The target is a bacterial GDP-mannose pyrophosphatase.

Target sequence: MIRNIYNGRVVTLNIETVQLPNGVTVDLETIRHPGAAAVVPVKDDGTVVLIRQFRHAAGGFIYEIPAGKLNPGEDPLHCASRELEEEVGYRAASFVLLTSIFTAPGFADEVIHIYQATGLTKGRQQLDRDEVLEVVEMPLAEAVRKIAEGTIRDAKTIVGVQAAYLRGIAR

Starting binder sequence: SAKLRADVEINIFAIKQELAQVAGLGPSDEEKPIMDRMRKLIADYQALGGKATDADGRAFLAEIRKLLKELYDVIQAN

Here is the predicted structure of the unmutated complex.
């Protein structure tokens, strides 16, 4: 049984009554999310393109890879390409899916599809009115050091940056 | 050198996180032995502690690069 509590611009909050695999029936607070795509944009010289974005829930500015919600029916690859251009002003010749992650499966069904983008060329940045971010470029190894130091704490960014870094040294 | 040691430490950090992620996804029978060899290589290097030389660090980086390539080749084939 599903009881809808709230329908917002981004999330739908339900109380979902489910029987768990152990036979227990529970009411779960469940957030339904349209999903997202994220991109690790890597230049030919090994520079990664990140953003510093204001996140109210995080209490300030945090480092992230470019990302955005899927539009209805939108393919994750198309979303990755679109958000890359909109947020950081780059197009890319190649996208490779690195992995897909649940972000908070204890209460939300959000999945983020994380791509690596290469062959970057200039495009047109176009930020929404409610997006507060700046583009930050650094060597991939520096980004990994910032992860190790706790300066980069965003989950999709940690996963994507480390995957891109390891694939680069494995080549 | 200080840069070499930093490179080794960053590689160990990133690889341990990757191995934990792959382990959580249920690795294949082909992936598991490669992951075990990577874990052993890291453990052997870390057991040197402050005695690790630049030659030890360079040998570690060379071997871990080969194992990473092997792992990713198997993952892509699956």
């Amino acid at each position: 049984m599903i009881r809808n509590i709230y329908n917002g611009r981004v999330v739908t909050l339900n109380i979902e009554t489910v029987q768990l695999p152990n036979g227990v029936t529970v009411d779960l607070e469940t957030i339904r999310h349209p999903g997202a795509a994220a991109v690790v944009p890597v230049k030919d010289d090994g520079t990664v393109v990140l953003i510093r974005q204001f996140r109210h829930a995080a209490g300030g500015f945090i480092y992230e890879i470019p990302a955005g919600k899927l539009n209805p029916g939108e393919d994750p690859l198309h979303c990755a390409s679109r958000e890359l251009e909109e947020e950081v002003g780059y197009r890319a010749a190649s996208f490779v899916l690195l992995t897909s992650i649940f972000t908070a499966p204890g209460f939300a069904d959000e999945v983020i599809h994380i791509y690596q983008a290469t062959g970057l060329t200039k495009g047109r940045q176009q930020l929404d009115r409610d997006e507060v971010l700046e583009v930050v470029e650094m060597p991939l190894a520096e980004a990994v050091r910032k992860i190790a130091e706790g300066t980069i704490r965003d989950a999709k960014t940690i996963v994507g940056v480390q995957a891109a870094y390891l694939r680069g040294i494995a080549r | 050198s200080a840069k070499l040691r930093a490179d080794v430490e960053i590689n160990i950090f990133a690889i341990k996180q990757e191995l934990a992620q792959v382990a959580g996804l249920g690795p294949s029978d082909e992936e598991k032995p490669i992951m075990d060899r990577m874990r052993k290589l890291i453990a052997d290097y870390q057991a040197l502690g402050g005695k690790a030389t630049d030659a030890d660090g360079r040998a570690f980086l060379a071997e871990i690069r080969k194992l990473l390539k092997e792992l990713y080749d198997v993952i892509q084939a699956n």

All structures and outcomes described here are predictions from a structural model, and none has been verified by measurement.

The first round tests N11→V in helix 1 of the binder, where the asparagine makes a hydrogen bond to the target's Y165. The predicted effect is positive, and the mutation is carried forward. Valine gives up the hydrogen bond and rests against the same tyrosine, while the binder's F13 gains a contact with target V144 and its L68 gains one with target A170. A tyrosine offers a broad ring as well as a hydroxyl group, and here a nonpolar neighbour seems to suit it better than a polar one.

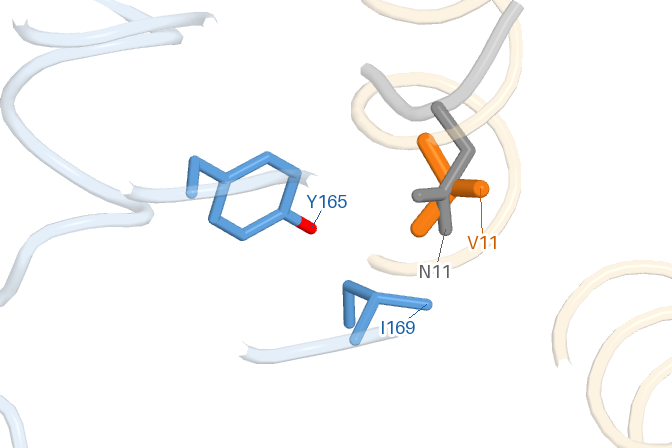
N11→V beside target Y165 and I169, with the old side chain in gray, the new one in orange and the target's residues in blue. Each close-up shows one of several predicted models, with close polar atoms joined by dashes; some don't hold up in repeat predictions, and the text doesn't count them.

Next comes A14→F, one turn along the helix, where the alanine lies against target Y165 and L166. The mutation is predicted to be severely damaging, and alanine stays. The model can no longer place the binder reliably, so there are no new contacts to read. Most likely a space that suits a methyl group cannot hold a benzyl group.

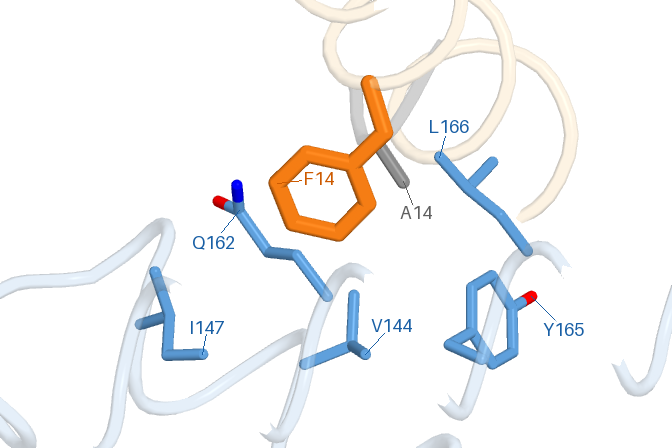
A14→F, shown with target V144, I147, Q162, Y165 and L166.

I10→Y + L68→F puts aromatic rings on two binder helices. I10, in helix 1, touches target V144, R145 and Y165, and L68, in helix 3, touches target L166, I169 and A170. The pair ranks far lower than the best design so far and is dropped. No trustworthy arrangement of the complex emerges. Rigid rings may be too bulky for sites occupied by aliphatic side chains, but either mutation, or both, could be responsible.

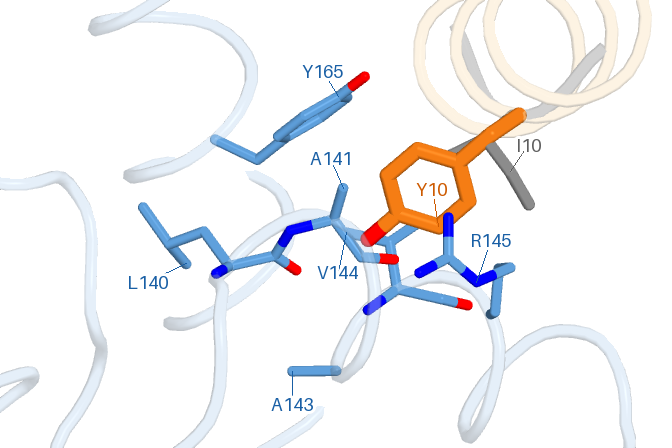
I10→Y, with the variant laid onto the earlier design's pose, near target A141, V144, R145 and Y165.

V11→M lengthens the binder side chain that leans on target Y165. It is predicted to be tolerated, with no clear gain, so valine is retained. Methionine contacts target I169 instead, while the binder's I10 loses target Y165 and its F13 loses target V144. The new contact may roughly offset the lost ones, which suggests that this position accepts more than one nonpolar shape.

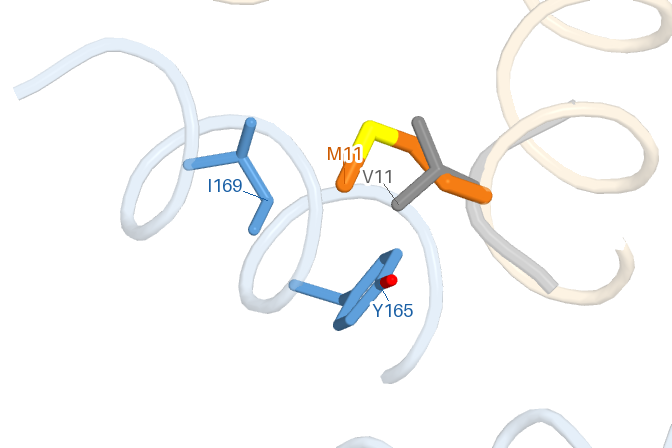
V11→M, shown with target Y165 and I169.

With I10→L, the binder residue that meets target V144, R145 and Y165 is exchanged for its isomer. This is expected to enhance affinity, and it becomes part of the best design so far. Leucine keeps V144 and R145 and trades Y165 for the target's A141, and the binder's I15 now reaches target L166. Since the two side chains are equal in size, the benefit probably comes from shape: leucine branches one carbon farther from the backbone, and it also tends to favor a helix.

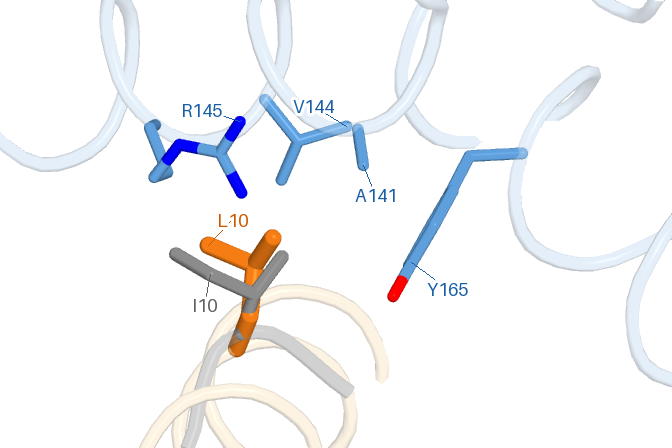
I10→L among target A141, V144, R145 and Y165.

A14→M places a long, flexible side chain where the binder's alanine meets target Y165 and L166. The predicted effect is negative, and the mutation is not kept. Methionine adds contacts with target V144 and Q162. Elsewhere, binder D7 forms a salt bridge with target R145, and binder R65 a hydrogen bond to the backbone of target I169. However, the binder's V11, F13 and I15 lose their contacts with target Y165, I147 and L166, respectively. The larger residue seems to make room for itself by shifting the helix, at its neighbours' expense.

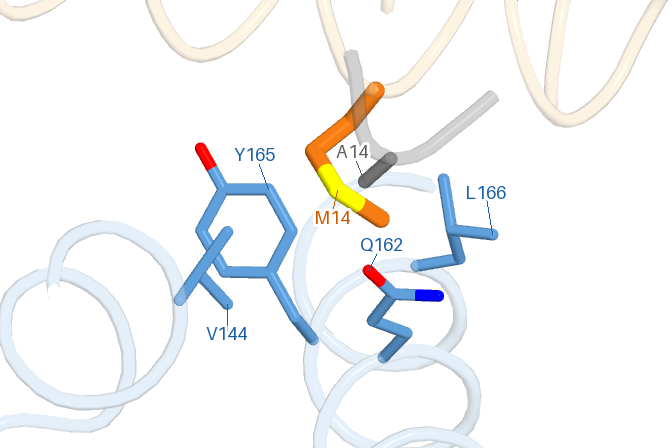
A14→M, shown with target V144, Q162, Y165 and L166.

The following round introduces two arginines, L10→R + K69→R. The binder's L10 sits against target A141, V144 and R145, whereas its K69 only grazes target A170. Together the mutations are predicted to be very harmful, and both are discarded. The model finds no dependable binding position. Position 10 is the likelier cause, since a positive charge there would face nonpolar residues and the target's own R145, while lysine to arginine is a mild change. Neither mutation is tested alone, however.

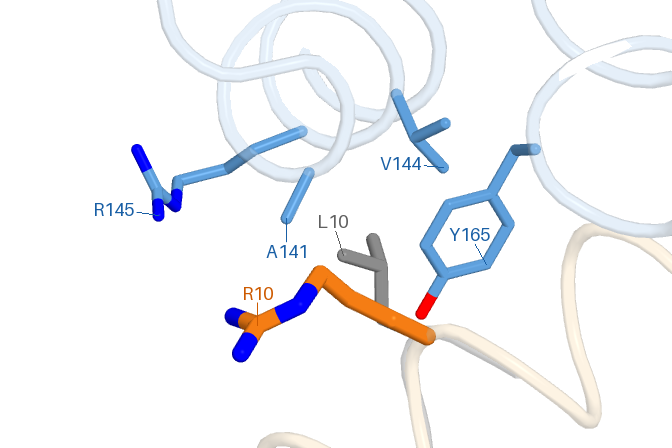
L10→R, shown with target A141, V144, R145 and Y165.

In helix 3 of the binder, Y72→F removes the hydroxyl from a ring that lies across target L166, R167 and A170. The variant ranks higher and becomes the best design so far. Phenylalanine touches the same residues, and binder V11 picks up a contact with target I169. The ring apparently provides what this site needs, and the hydroxyl may have been partly shielded from water without a partner to compensate.

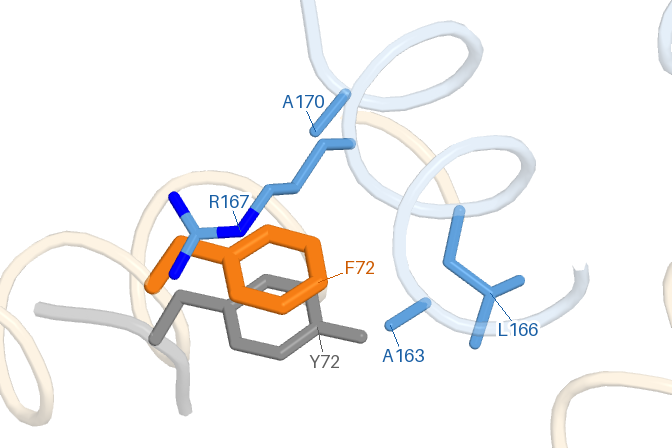
Y72→F beside target A163, L166, R167 and A170.

F13→M replaces the binder ring that covers target V144, I147 and A148. The change is expected to reduce affinity, so phenylalanine remains. Methionine keeps I147 and A148 but misses V144. The binder's L10 also loses target A141, and its A14 exchanges target Y165 for Q162. A broad, rigid ring probably fills this nonpolar patch, and steadies the helix over it, better than a slender chain does.

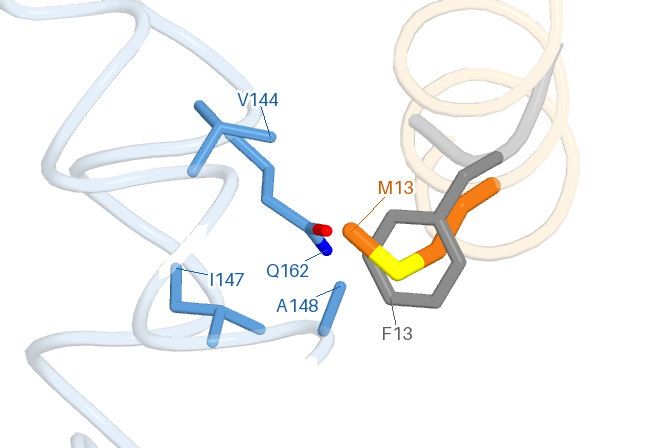
F13→M, shown with target V144, I147, A148 and Q162.

Q17→R puts a charge on the binder residue that rests against target Q162. This mutation is predicted to be damaging and is left behind. Arginine keeps the contact and even adds a hydrogen bond to Q162, so the contacts do not explain the result. One possibility is that confining a long, charged side chain and stripping away some of its water costs more than the bond returns.

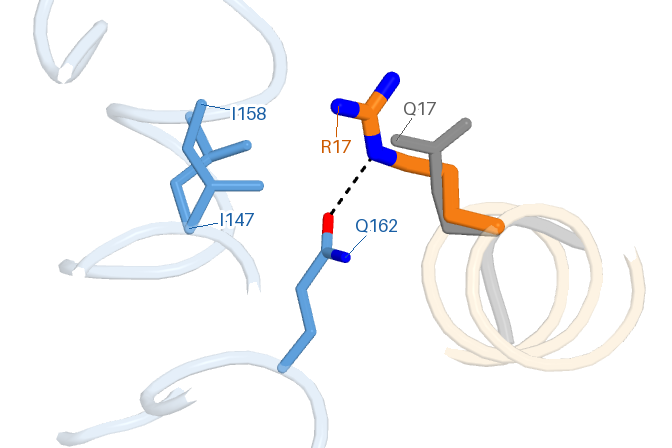
Q17→R near target I147, I158 and Q162.

Near the binder's C terminus, Q76→D alters a residue that only brushes target R167. The mutation is predicted to be advantageous and is adopted. Aspartate forms a salt bridge with that arginine. The likely gain is a glancing, neutral contact turned into an attraction between opposite charges, with the nonpolar contacts left intact.

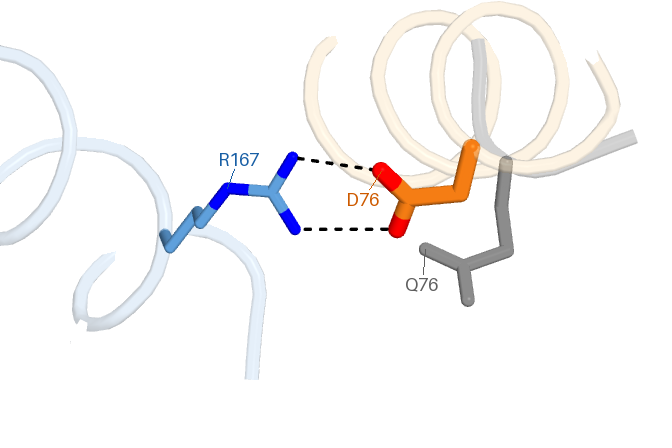
Q76→D, shown with target R167.

E18→F + L68→V enlarges one binder side chain and shortens another. E18 contacts target L166, and L68 contacts target L166, I169 and A170. The combination ranks lower than the best design so far, and neither mutation is kept. F18 still touches only L166, while V68 no longer reaches I169. Binder R65 gains a contact with I169, but binder I15 loses L166 and binder F72 loses A170. Valine may be too short to stand in for leucine, although its effect cannot be separated from that of the new ring.

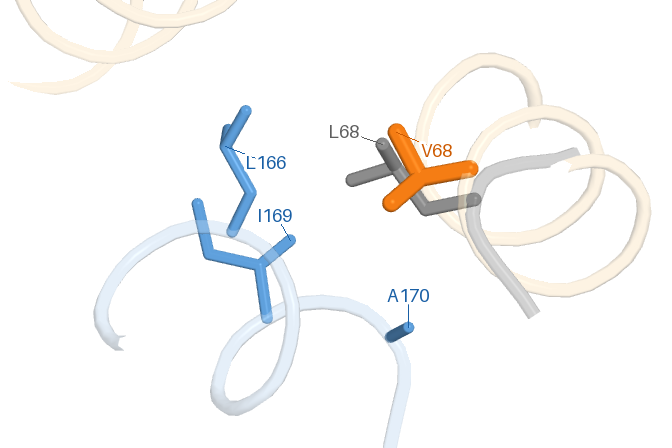
L68→V beside target L166, I169 and A170.

I75→Q puts a polar side chain at a helix 3 position that has no steady contact with the target. It is predicted to be harmless but no improvement, and isoleucine stays. Glutamine makes only a faint contact with target R167, so this position probably lies too far toward the edge of the interface for the exchange to matter.

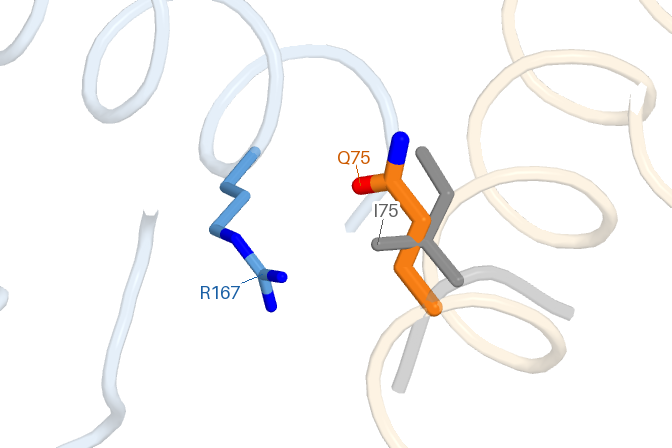
I75→Q, shown with target R167.

Back in helix 1 of the binder, a round combines I15→S + Q21→F. I15 lies against target L166, and Q21 just skims target T99 and V159. The pair is predicted to be helpful, and both mutations are carried forward. Phenylalanine settles against the target's strand residues T99 and I101 and its helical V159. Serine retains only a light touch on L166, and binder F72 loses target A170. The ring plausibly extends the nonpolar interface enough to outweigh these losses, but the result belongs to the two mutations together.

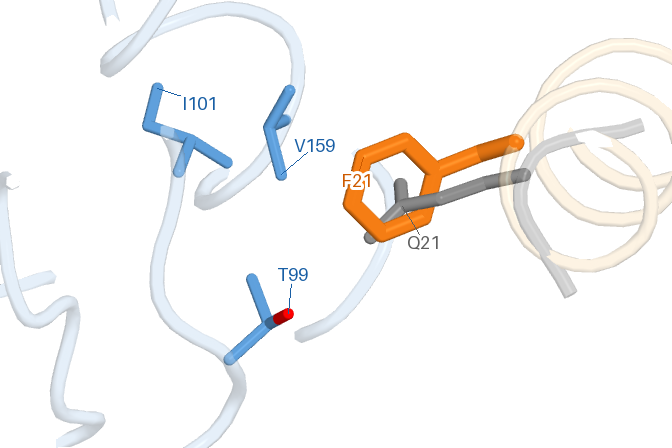
Q21→F among target T99, I101 and V159.

A14→I sets a branched side chain in place of the binder's alanine against target Y165 and L166. The predicted effect is strongly negative, and alanine is retained. Isoleucine adds contacts with target V144 and Q162, but binder V11 loses target I169, and binder F13 loses both V144 and I147. With phenylalanine, methionine and isoleucine all ranking below alanine, the simplest inference is that the helix must approach the target closely here and that extra bulk holds it away.

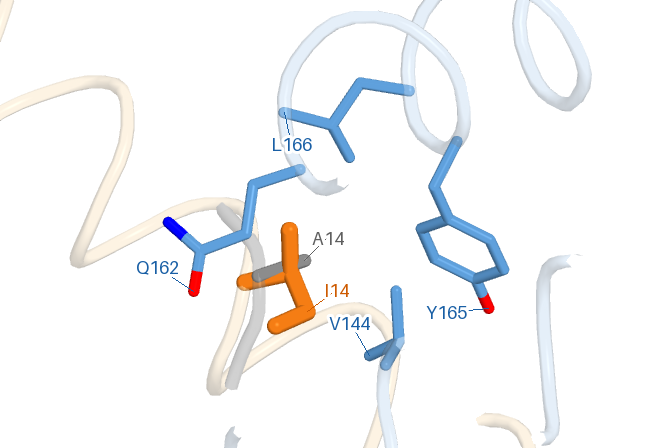
A14→I, shown with target V144, Q162, Y165 and L166.

The best design overall carries I10→L + N11→V + I15→S + Q21→F + Y72→F + Q76→D. It ranks far higher than the starting binder, and its interface is predicted with confidence.

Final binder sequence: SAKLRADVELVIFASKQELAFVAGLGPSDEEKPIMDRMRKLIADYQALGGKATDADGRAFLAEIRKLLKELFDVIDAN

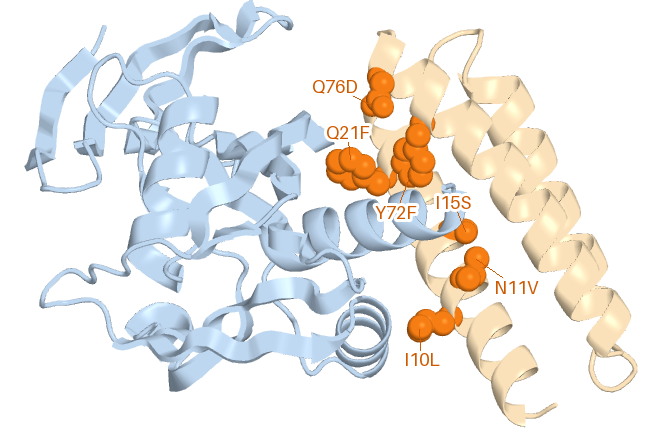
The whole final complex, with the target in pale blue, the binder in pale orange and the side chains that differ from the start as orange spheres.

For this target, the predictions favor a mostly nonpolar face built from binder helices 1 and 3. On helix 1, they favor leucine at position 10 against target A141, V144, R145 and Y165, a nonpolar residue such as valine at 11 against target Y165 and I169, and phenylalanine at 13 over target V144, I147 and A148. Position 14 does best as a small alanine close to target Y165 and L166, and position 17 as a neutral glutamine beside target Q162. Phenylalanine at 21, tested only together with serine at 15, extends the interface to target T99, I101 and V159.

On helix 3, the favored design keeps leucine at 68 against target L166, I169 and A170, with phenylalanine at 72 against target L166 and R167. Polar contacts flank this pair: binder R65 makes a hydrogen bond to the backbone of target R171, and aspartate at 76 pairs with target R167.

The predictions argue against bulk at binder position 14, methionine in place of the ring at 13, and arginine at 17. Less certainly, because these were tested only in pairs, they disfavor tyrosine or arginine at 10 and phenylalanine or valine at 68. They favor side chains that fit alongside their neighbours, and an added contact or hydrogen bond does not by itself improve predicted binding.